# A helical minibinder against the ARF22 PB1 domain

The starting design is a 65-residue minibinder that lays two helices against the PB1 domain of Arabidopsis thaliana auxin response factor 22. All structures and binding outcomes here are computed, not measured.

Target: RTCTKVQMQGVTIERAVDLSVLNGYDQLILELEELFDLKGQLQTRNQWEIAFTDSDDDKMLVGDDPWPEFCNMVKKILIFKR

Starting design: MVQISKRKMETLFALRKRYYYLARKAGGSGAYAGEMASLEREIKKLWKEYKAYRKSKFADVLANQ

The two are predicted to dock like this:
């Protein structure tokens, strides 16, 4: 099973997350915070925005789709400063 | 900003759910091919509107940085 790549602005190291074991956006946010040591900074989205690319390389915000539809669309997750 | 009605979004996701359900039931066979083709055409139209809306929403976020 292929994990979903995660890239953070300003960070060269690409990480990965396994969406198949997650049950929604709350769990995704906690995983992303742990991967990049952000300690709650993503839940508020005051400093960071979270987006994704689909198979067409179109960028959209994470959180606006039903979770199953997001999991079917996502190719790569992007975290960038607001 | 590009807009899409809530009803169109709900219709889109219902059609996709139906499509995937039929595809799973068909198991690679040609069963349900007619209904699946009709769903695919309607999904394609609505998906274009949905993607335009979502892309414009993302662009607005970048413009407001």
């Amino acid at each position: 099973r292929t994990c979903t790549k995660v890239q953070m602005q300003g960070v060269t190291i690409e990480r990965a997350v396994d969406l198949s074991v997650l049950n929604g956006y709350d769990q995704l946010i906690l995983e992303l915070e742990e991967l990049f040591d952000l300690k709650g900074q993503l839940q508020t989205r005051n400093q960071w925005e979270i987006a994704f690319t689909d198979s067409d390389d179109d960028k959209m915000l994470v959180g606006d789709d039903p979770w199953p539809e997001f999991c079917n669309m996502v190719k790569k997750i992007l975290i960038f400063k607001r | 900003m590009v807009q899409i009605s809530k009803r169109k979004m709900e219709t889109l996701f219902a059609l996709r759910k139906r499509y995937y359900y039929l595809a799973r039931k068909a198991g690679g066979s040609g069963a349900y091919a007619g209904e699946m083709a009709s769903l695919e055409r309607e999904i394609k139209k609505l998906w274009k509107e949905y993607k335009a809306y979502r892309k414009s929403k993302f662009a607005d976020v970048l413009a407001n940085q």

Helix 2 supplies most of the interface. Its Lys51, Arg54, Lys55 and Lys57 face the target's acidic stretch from Asp54 to Asp65, while its Phe58 rests on the target's strands. Helix 1 brings Phe13 and Arg16 up to target Glu69.

## The acidic stretch and Glu69

Round 1 changes the starting design by F13Y, K51Y and R54V. Binder Phe13 lies against target Pro66 and Glu69, and Lys51 forms salt bridges with target Asp54, Asp56 and Asp58. Binder Arg54 pairs with target Asp65, touches Met60 and hydrogen-bonds to the Leu61 backbone. Prediction: probably a much worse binder. No reliable pose emerges, plausibly because two positive charges leave an acidic surface.

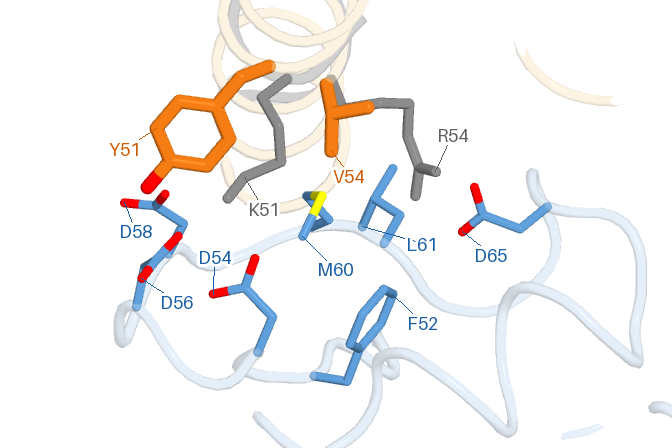
R54V and K51Y are laid onto the earlier pose near target Asp54, Asp56, Asp58 and Asp65, with old side chains gray, new ones orange and target residues blue. Throughout, dashed lines are the polar contacts of just the one model drawn; the description keeps to bonds found in a majority of the models.

Round 2 makes Y20R and D60Y, at binder positions with no lasting target contact. This variant is predicted to outperform the running best, still the starting design, and both changes carry forward. Arg20 forms a salt bridge with target Glu69, while Tyr60 finds no steady partner. Binder Arg16 stops packing against Glu69, and Val61 leaves target Glu49. The added charge pair is the likelier cause, though neither change is tested alone.

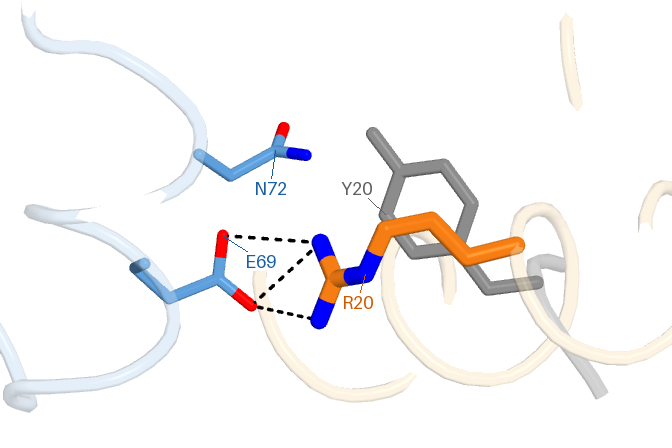
Y20R is shown with target Glu69 and Asn72.

Round 3 applies K51H and R54N to the binder residues that bridge to target Asp54, Asp56, Asp58 and Asp65. The pair is predicted to impair binding severely, and the variant cannot be placed with confidence. Both replacements are polar, but they are shorter and largely uncharged, so polarity alone seems insufficient here.

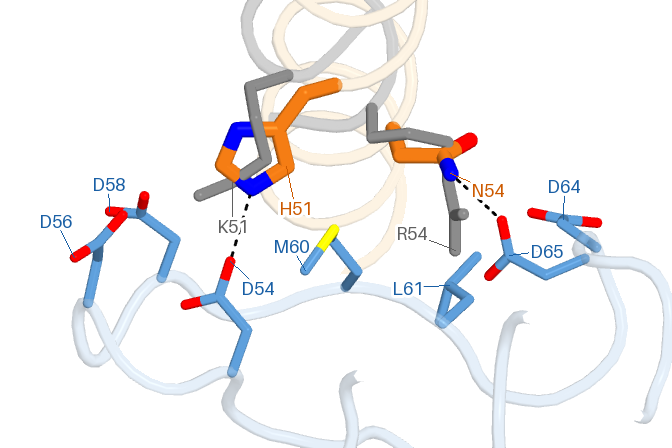
K51H and R54N appear with target Asp54, Asp56, Asp58 and Asp65.

## The strands and the flanks of the site

Round 4 combines Y50N and V61W. Binder Tyr50 hydrogen-bonds to target Asp65, and Val61 touches target Leu61. Computed verdict: probably a far weaker binder. There is no dependable pose to inspect. Asparagine may fall short of Asp65, or tryptophan may crowd the strand surface.

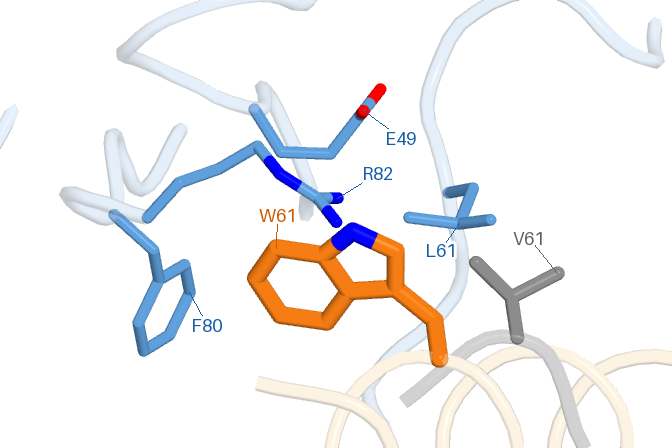
V61W is shown with target Glu49, Leu61, Phe80 and Arg82.

Round 5 tries R16T, R20N and Q65Y. Both binder arginines pair with target Glu69, Arg16 also hydrogen-bonds to target Asn72, and Gln65 leans on target Arg82. The modelled variant falls far short of the running best. Tyr65 keeps the Arg82 contact, but Thr16 and Asn20 disengage. Binder Arg54 gains packing against target Asp64, while Lys51 leaves target Met60. Losing the charge pairing at Glu69 is the likely cost.

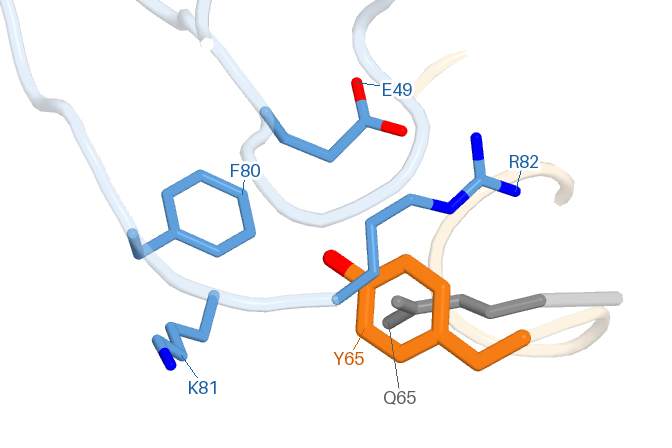
Q65Y appears with target Phe80, Lys81 and Arg82.

Round 6 introduces K51W, F58M and Q65D. Binder Lys51 holds the target's aspartate cluster, Phe58 covers target Ala51, Lys59, Met60, Leu61 and Phe80, and Gln65 meets target Arg82. These changes are expected to weaken binding greatly. The pose is uncertain, but removing a positive charge and adding a negative one probably suits this acidic target poorly.

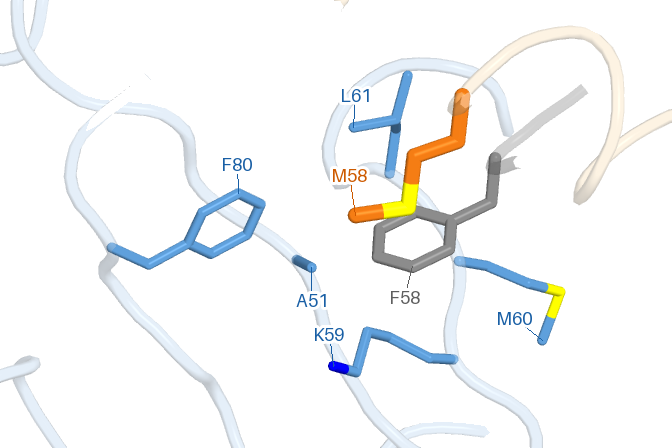
F58M is shown with target Ala51, Lys59, Met60, Leu61 and Phe80.

Round 7 makes F13K, R20H and L62T. Binder Phe13 sits on target Pro66 and Glu69, Arg20 pairs with Glu69, and Leu62 touches target Phe80. Prediction: probably a much poorer binder. Lys13 keeps Glu69 but loses Pro66, His20 has no stable partner, and Thr62 still reaches Phe80. Binder Arg16 loses its salt bridge and Lys51 its Met60 contact, while Met9 and Lys57 pick up target Glu69 and Leu61, respectively. As in round 5, lost salt bridges to Glu69 may be responsible, here alongside the uncovering of Pro66.

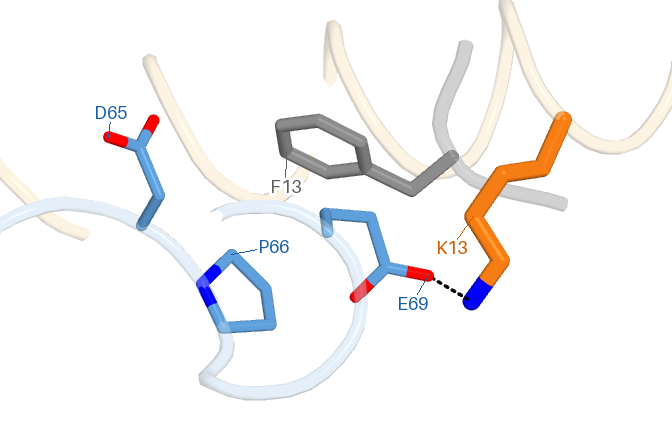
F13K appears with target Asp65, Pro66 and Glu69.

## The aspartate cluster and Pro66

Round 8 combines F13K, K51H and R54Y, replacing the binder's ring on target Pro66 and its salt bridges to target Asp54, Asp56, Asp58 and Asp65 from positions 51 and 54. This binder is predicted to underperform the running best by a wide margin. It finds no convincing placement, echoing rounds 1 and 3, which remove the same two charges.

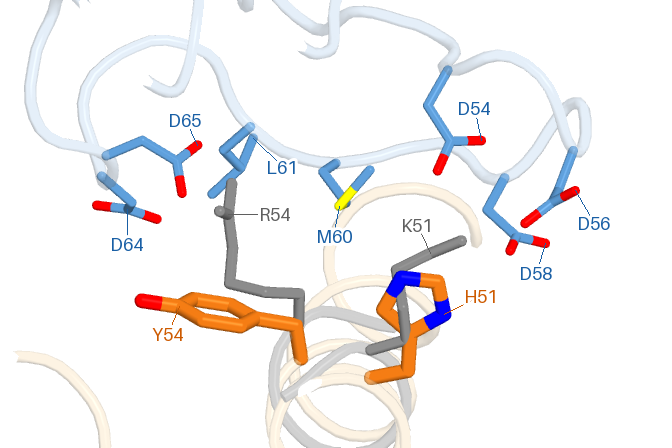
R54Y and K51H are laid onto the earlier pose near target Asp54, Asp56, Asp58 and Asp65.

Round 9 pairs F13N with K51R. Binder Phe13 contacts target Pro66 and Glu69, while Lys51 sits among target Asp54, Asp56 and Asp58. The changes are computed to impair binding sharply, and no trustworthy pose remains even though the charge is kept. Arginine's broader head may fit the cluster poorly, or losing the Phe13 ring may be enough.

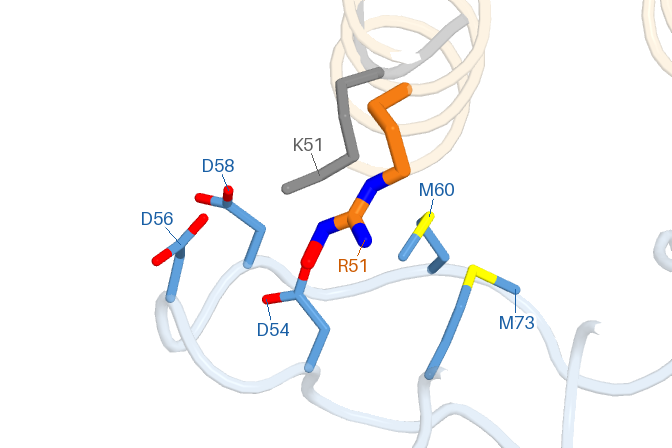
K51R is shown with target Asp54, Asp56, Asp58 and Met60.

## The aromatic contacts

Round 10 introduces K45P, W47F and F58Y. Binder Lys45 has no regular target partner, Trp47 rests on target Met73, and Phe58 spans target Ala51, Lys59, Met60, Leu61 and Phe80. Computed verdict: probably a far better binder. All three changes join the running best.

Phe47 keeps Met73, Tyr58 gives up Ala51 and Phe80, and Pro45 stays off the target. Binder Arg16, Tyr50 and Arg54 gain packing against target Glu69, Asp65 and Asp64, respectively, while Lys51 loses Met60. Proline tends to bend or disrupt a helix, so it or the smaller ring at position 47 may reseat helix 2. The contacts do not single out a cause.

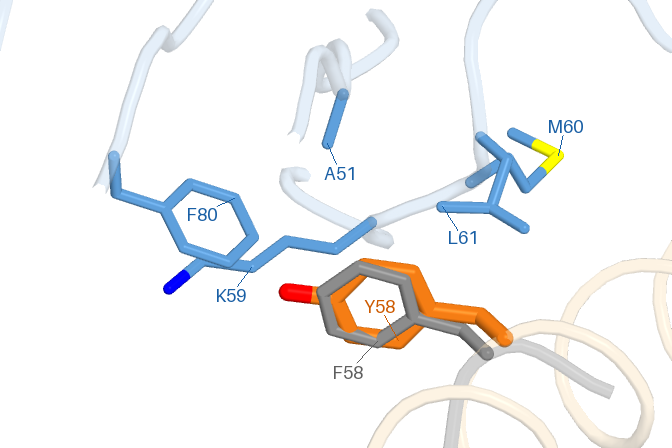
F58Y appears with target Ala51, Lys59, Met60, Leu61 and Phe80.

Round 11 tries F13V, R16L and F47Y. Binder Phe13 covers target Pro66 and Glu69, Arg16 bonds to target Glu69 and Asn72, and Phe47 meets target Met73. The variant is predicted to trail the running best badly. Val13 only grazes its partners, Leu16 touches Glu69 without polar bonds, and Tyr47 merely brushes target Asp54 and Met73. New packing of binder Arg54 on target Asp65 and Tyr58 on target Ala51 apparently cannot offset the looser fit along the target's helix.

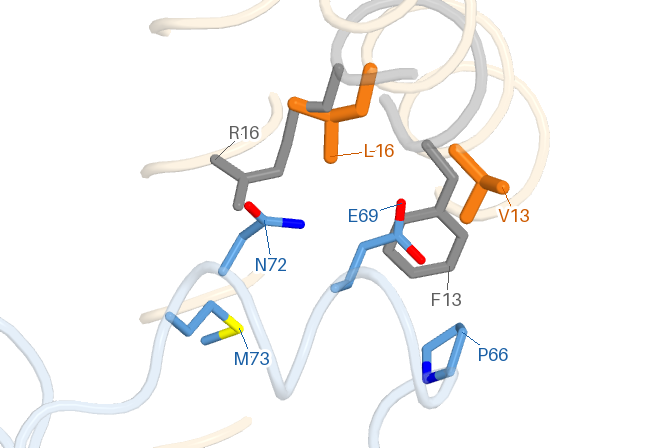
R16L and F13V are shown with target Pro66, Glu69 and Asn72.

Round 12 makes F13Y, Y50F and K51E. Binder Phe13 lies on target Pro66 and Glu69, Tyr50 touches and hydrogen-bonds to target Asp65, and Lys51 bridges the aspartate cluster. The set is expected to reduce binding steeply, and the pose is unresolved. Glutamate probably repels the aspartates, and Phe50 lacks the hydroxyl that bonds to Asp65.

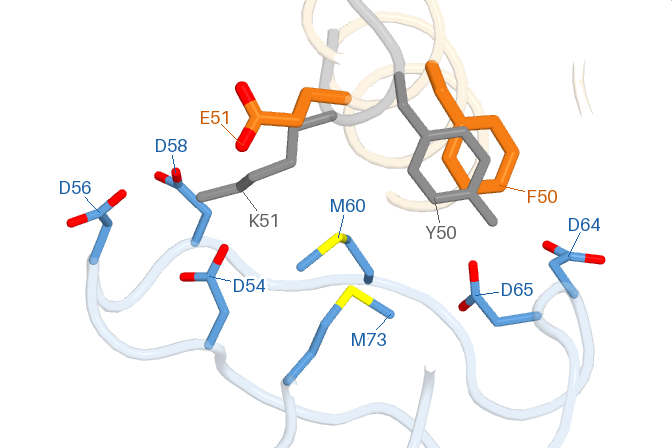
K51E and Y50F appear with target Asp54, Asp56, Asp58 and Asp65.

## The Asp64 loop and its neighboring strand

Round 13 combines Y50N and K57Y. Binder Tyr50 engages target Asp65, while Lys57 lies against target Asp64 and forms a salt bridge with it. Prediction: probably a much worse binder. No clear binding mode remains. Both changes plausibly release the same acidic loop, and round 4, which shares Y50N, fares similarly.

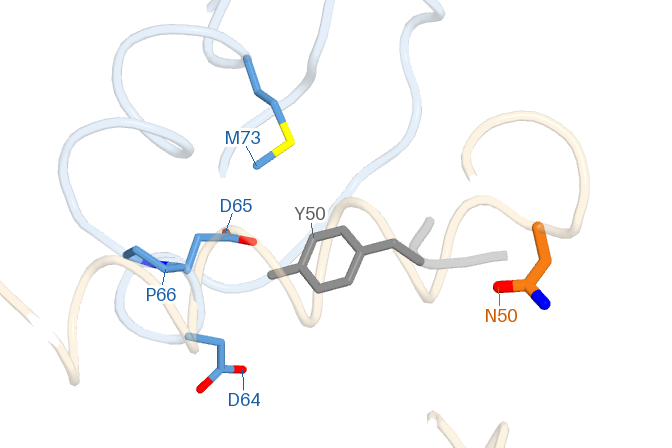
Y50N is laid onto the earlier pose near target Asp64, Asp65 and Pro66.

Round 14 applies R16N and Y58F. Binder Arg16 bonds to target Glu69 and Asn72, and Tyr58 covers target Lys59, Met60 and Leu61. This variant roughly matches the running best in predicted binding and is not carried forward. Asn16 touches and hydrogen-bonds to Glu69, while Phe58 regains target Ala51 and Phe80. A neutral polar residue may suffice at position 16 while Arg20 remains, although the two changes could also offset each other.

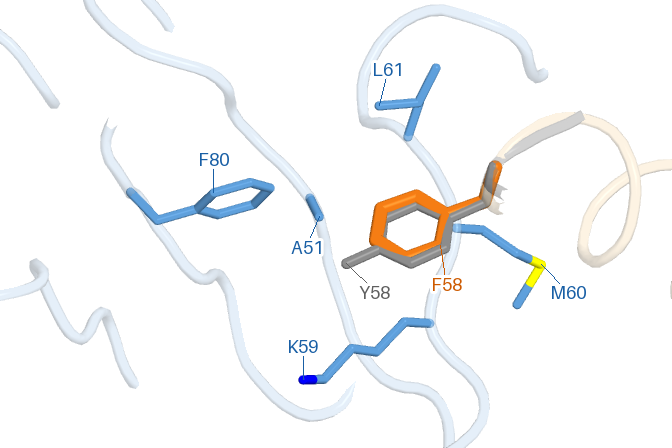
Y58F is shown with target Ala51, Lys59, Met60, Leu61 and Phe80.

Round 15 introduces F47I, R54M and K57A. Binder Phe47 touches target Met73, and Lys57 pairs with target Asp64. Binder Arg54 bridges target Asp64 and Asp65 and also contacts Met60 and the Leu61 backbone. The changes are predicted to impair binding heavily, leaving no credible pose. Methionine offers length without charge, so the lost salt bridges to the loop are a likely cause.

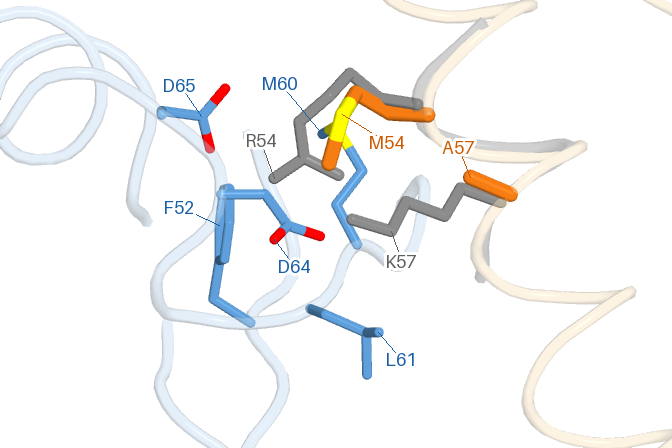
R54M and K57A are laid onto the earlier pose near target Met60, Leu61, Asp64 and Asp65.

Round 16 pairs R54Q with Y58I. Binder Arg54 engages target Met60, Leu61, Asp64 and Asp65, and Tyr58 lies along target Lys59 to Leu61. Computed verdict: probably a far weaker binder. Gln54 keeps Met60 and hydrogen-bonds to Asp65, but loses the salt bridges and the backbone bond. Ile58 keeps the tyrosine's partners, and binder Lys51 regains Met60. The contacts point toward position 54, though losing the ring may also matter.

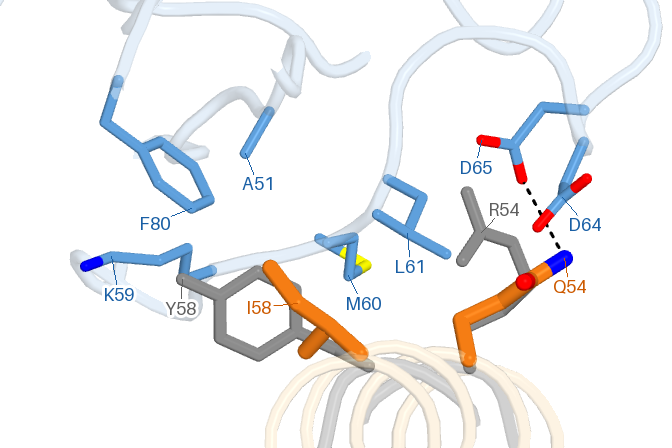
Y58I and R54Q appear with target Lys59, Met60, Leu61, Asp64 and Asp65.

## The whole interface

The overall best is the round 10 design, carrying Y20R, K45P, W47F, F58Y and D60Y. It has a confidently modelled interface and is predicted to bind far better than the start.

Final design: MVQISKRKMETLFALRKRYRYLARKAGGSGAYAGEMASLEREIKPLFKEYKAYRKSKYAYVLANQ

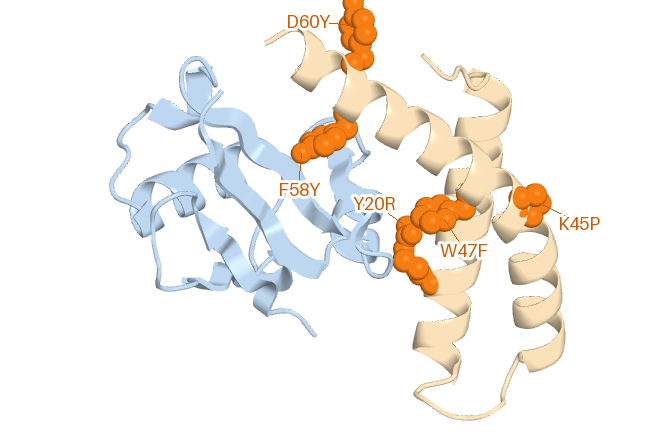
The final complex has the target in pale blue and the binder in pale orange, with side chains that differ from the start as orange spheres.

The predictions favor long, positively charged side chains facing the target's acids. On the binder, that means Lys51 at target Asp54, Asp56 and Asp58, and Arg54 at target Asp64 and Asp65, supported by Lys55 and Lys57. They also favor an arginine reaching target Glu69 from position 20, with arginine or possibly asparagine at position 16.

Around these charges, they favor aromatic binder residues: Phe13 on target Pro66, Phe47 on target Met73, Tyr50 bonding to target Asp65, and tyrosine or phenylalanine at position 58 over the strands. Binder Pro45 and Tyr60 make no steady contact, so their value is uncertain.

Because changes always come in groups, these preferences rest on recurring patterns. Every variant that replaces binder Phe13, Tyr50, Lys51 or Arg54 is predicted to bind far worse, even when the replacement is chemically similar. The predictions favor keeping those four, and avoiding changes that strip the salt bridges from target Glu69 or put neutral or acidic side chains in place of the basic ones facing the aspartates.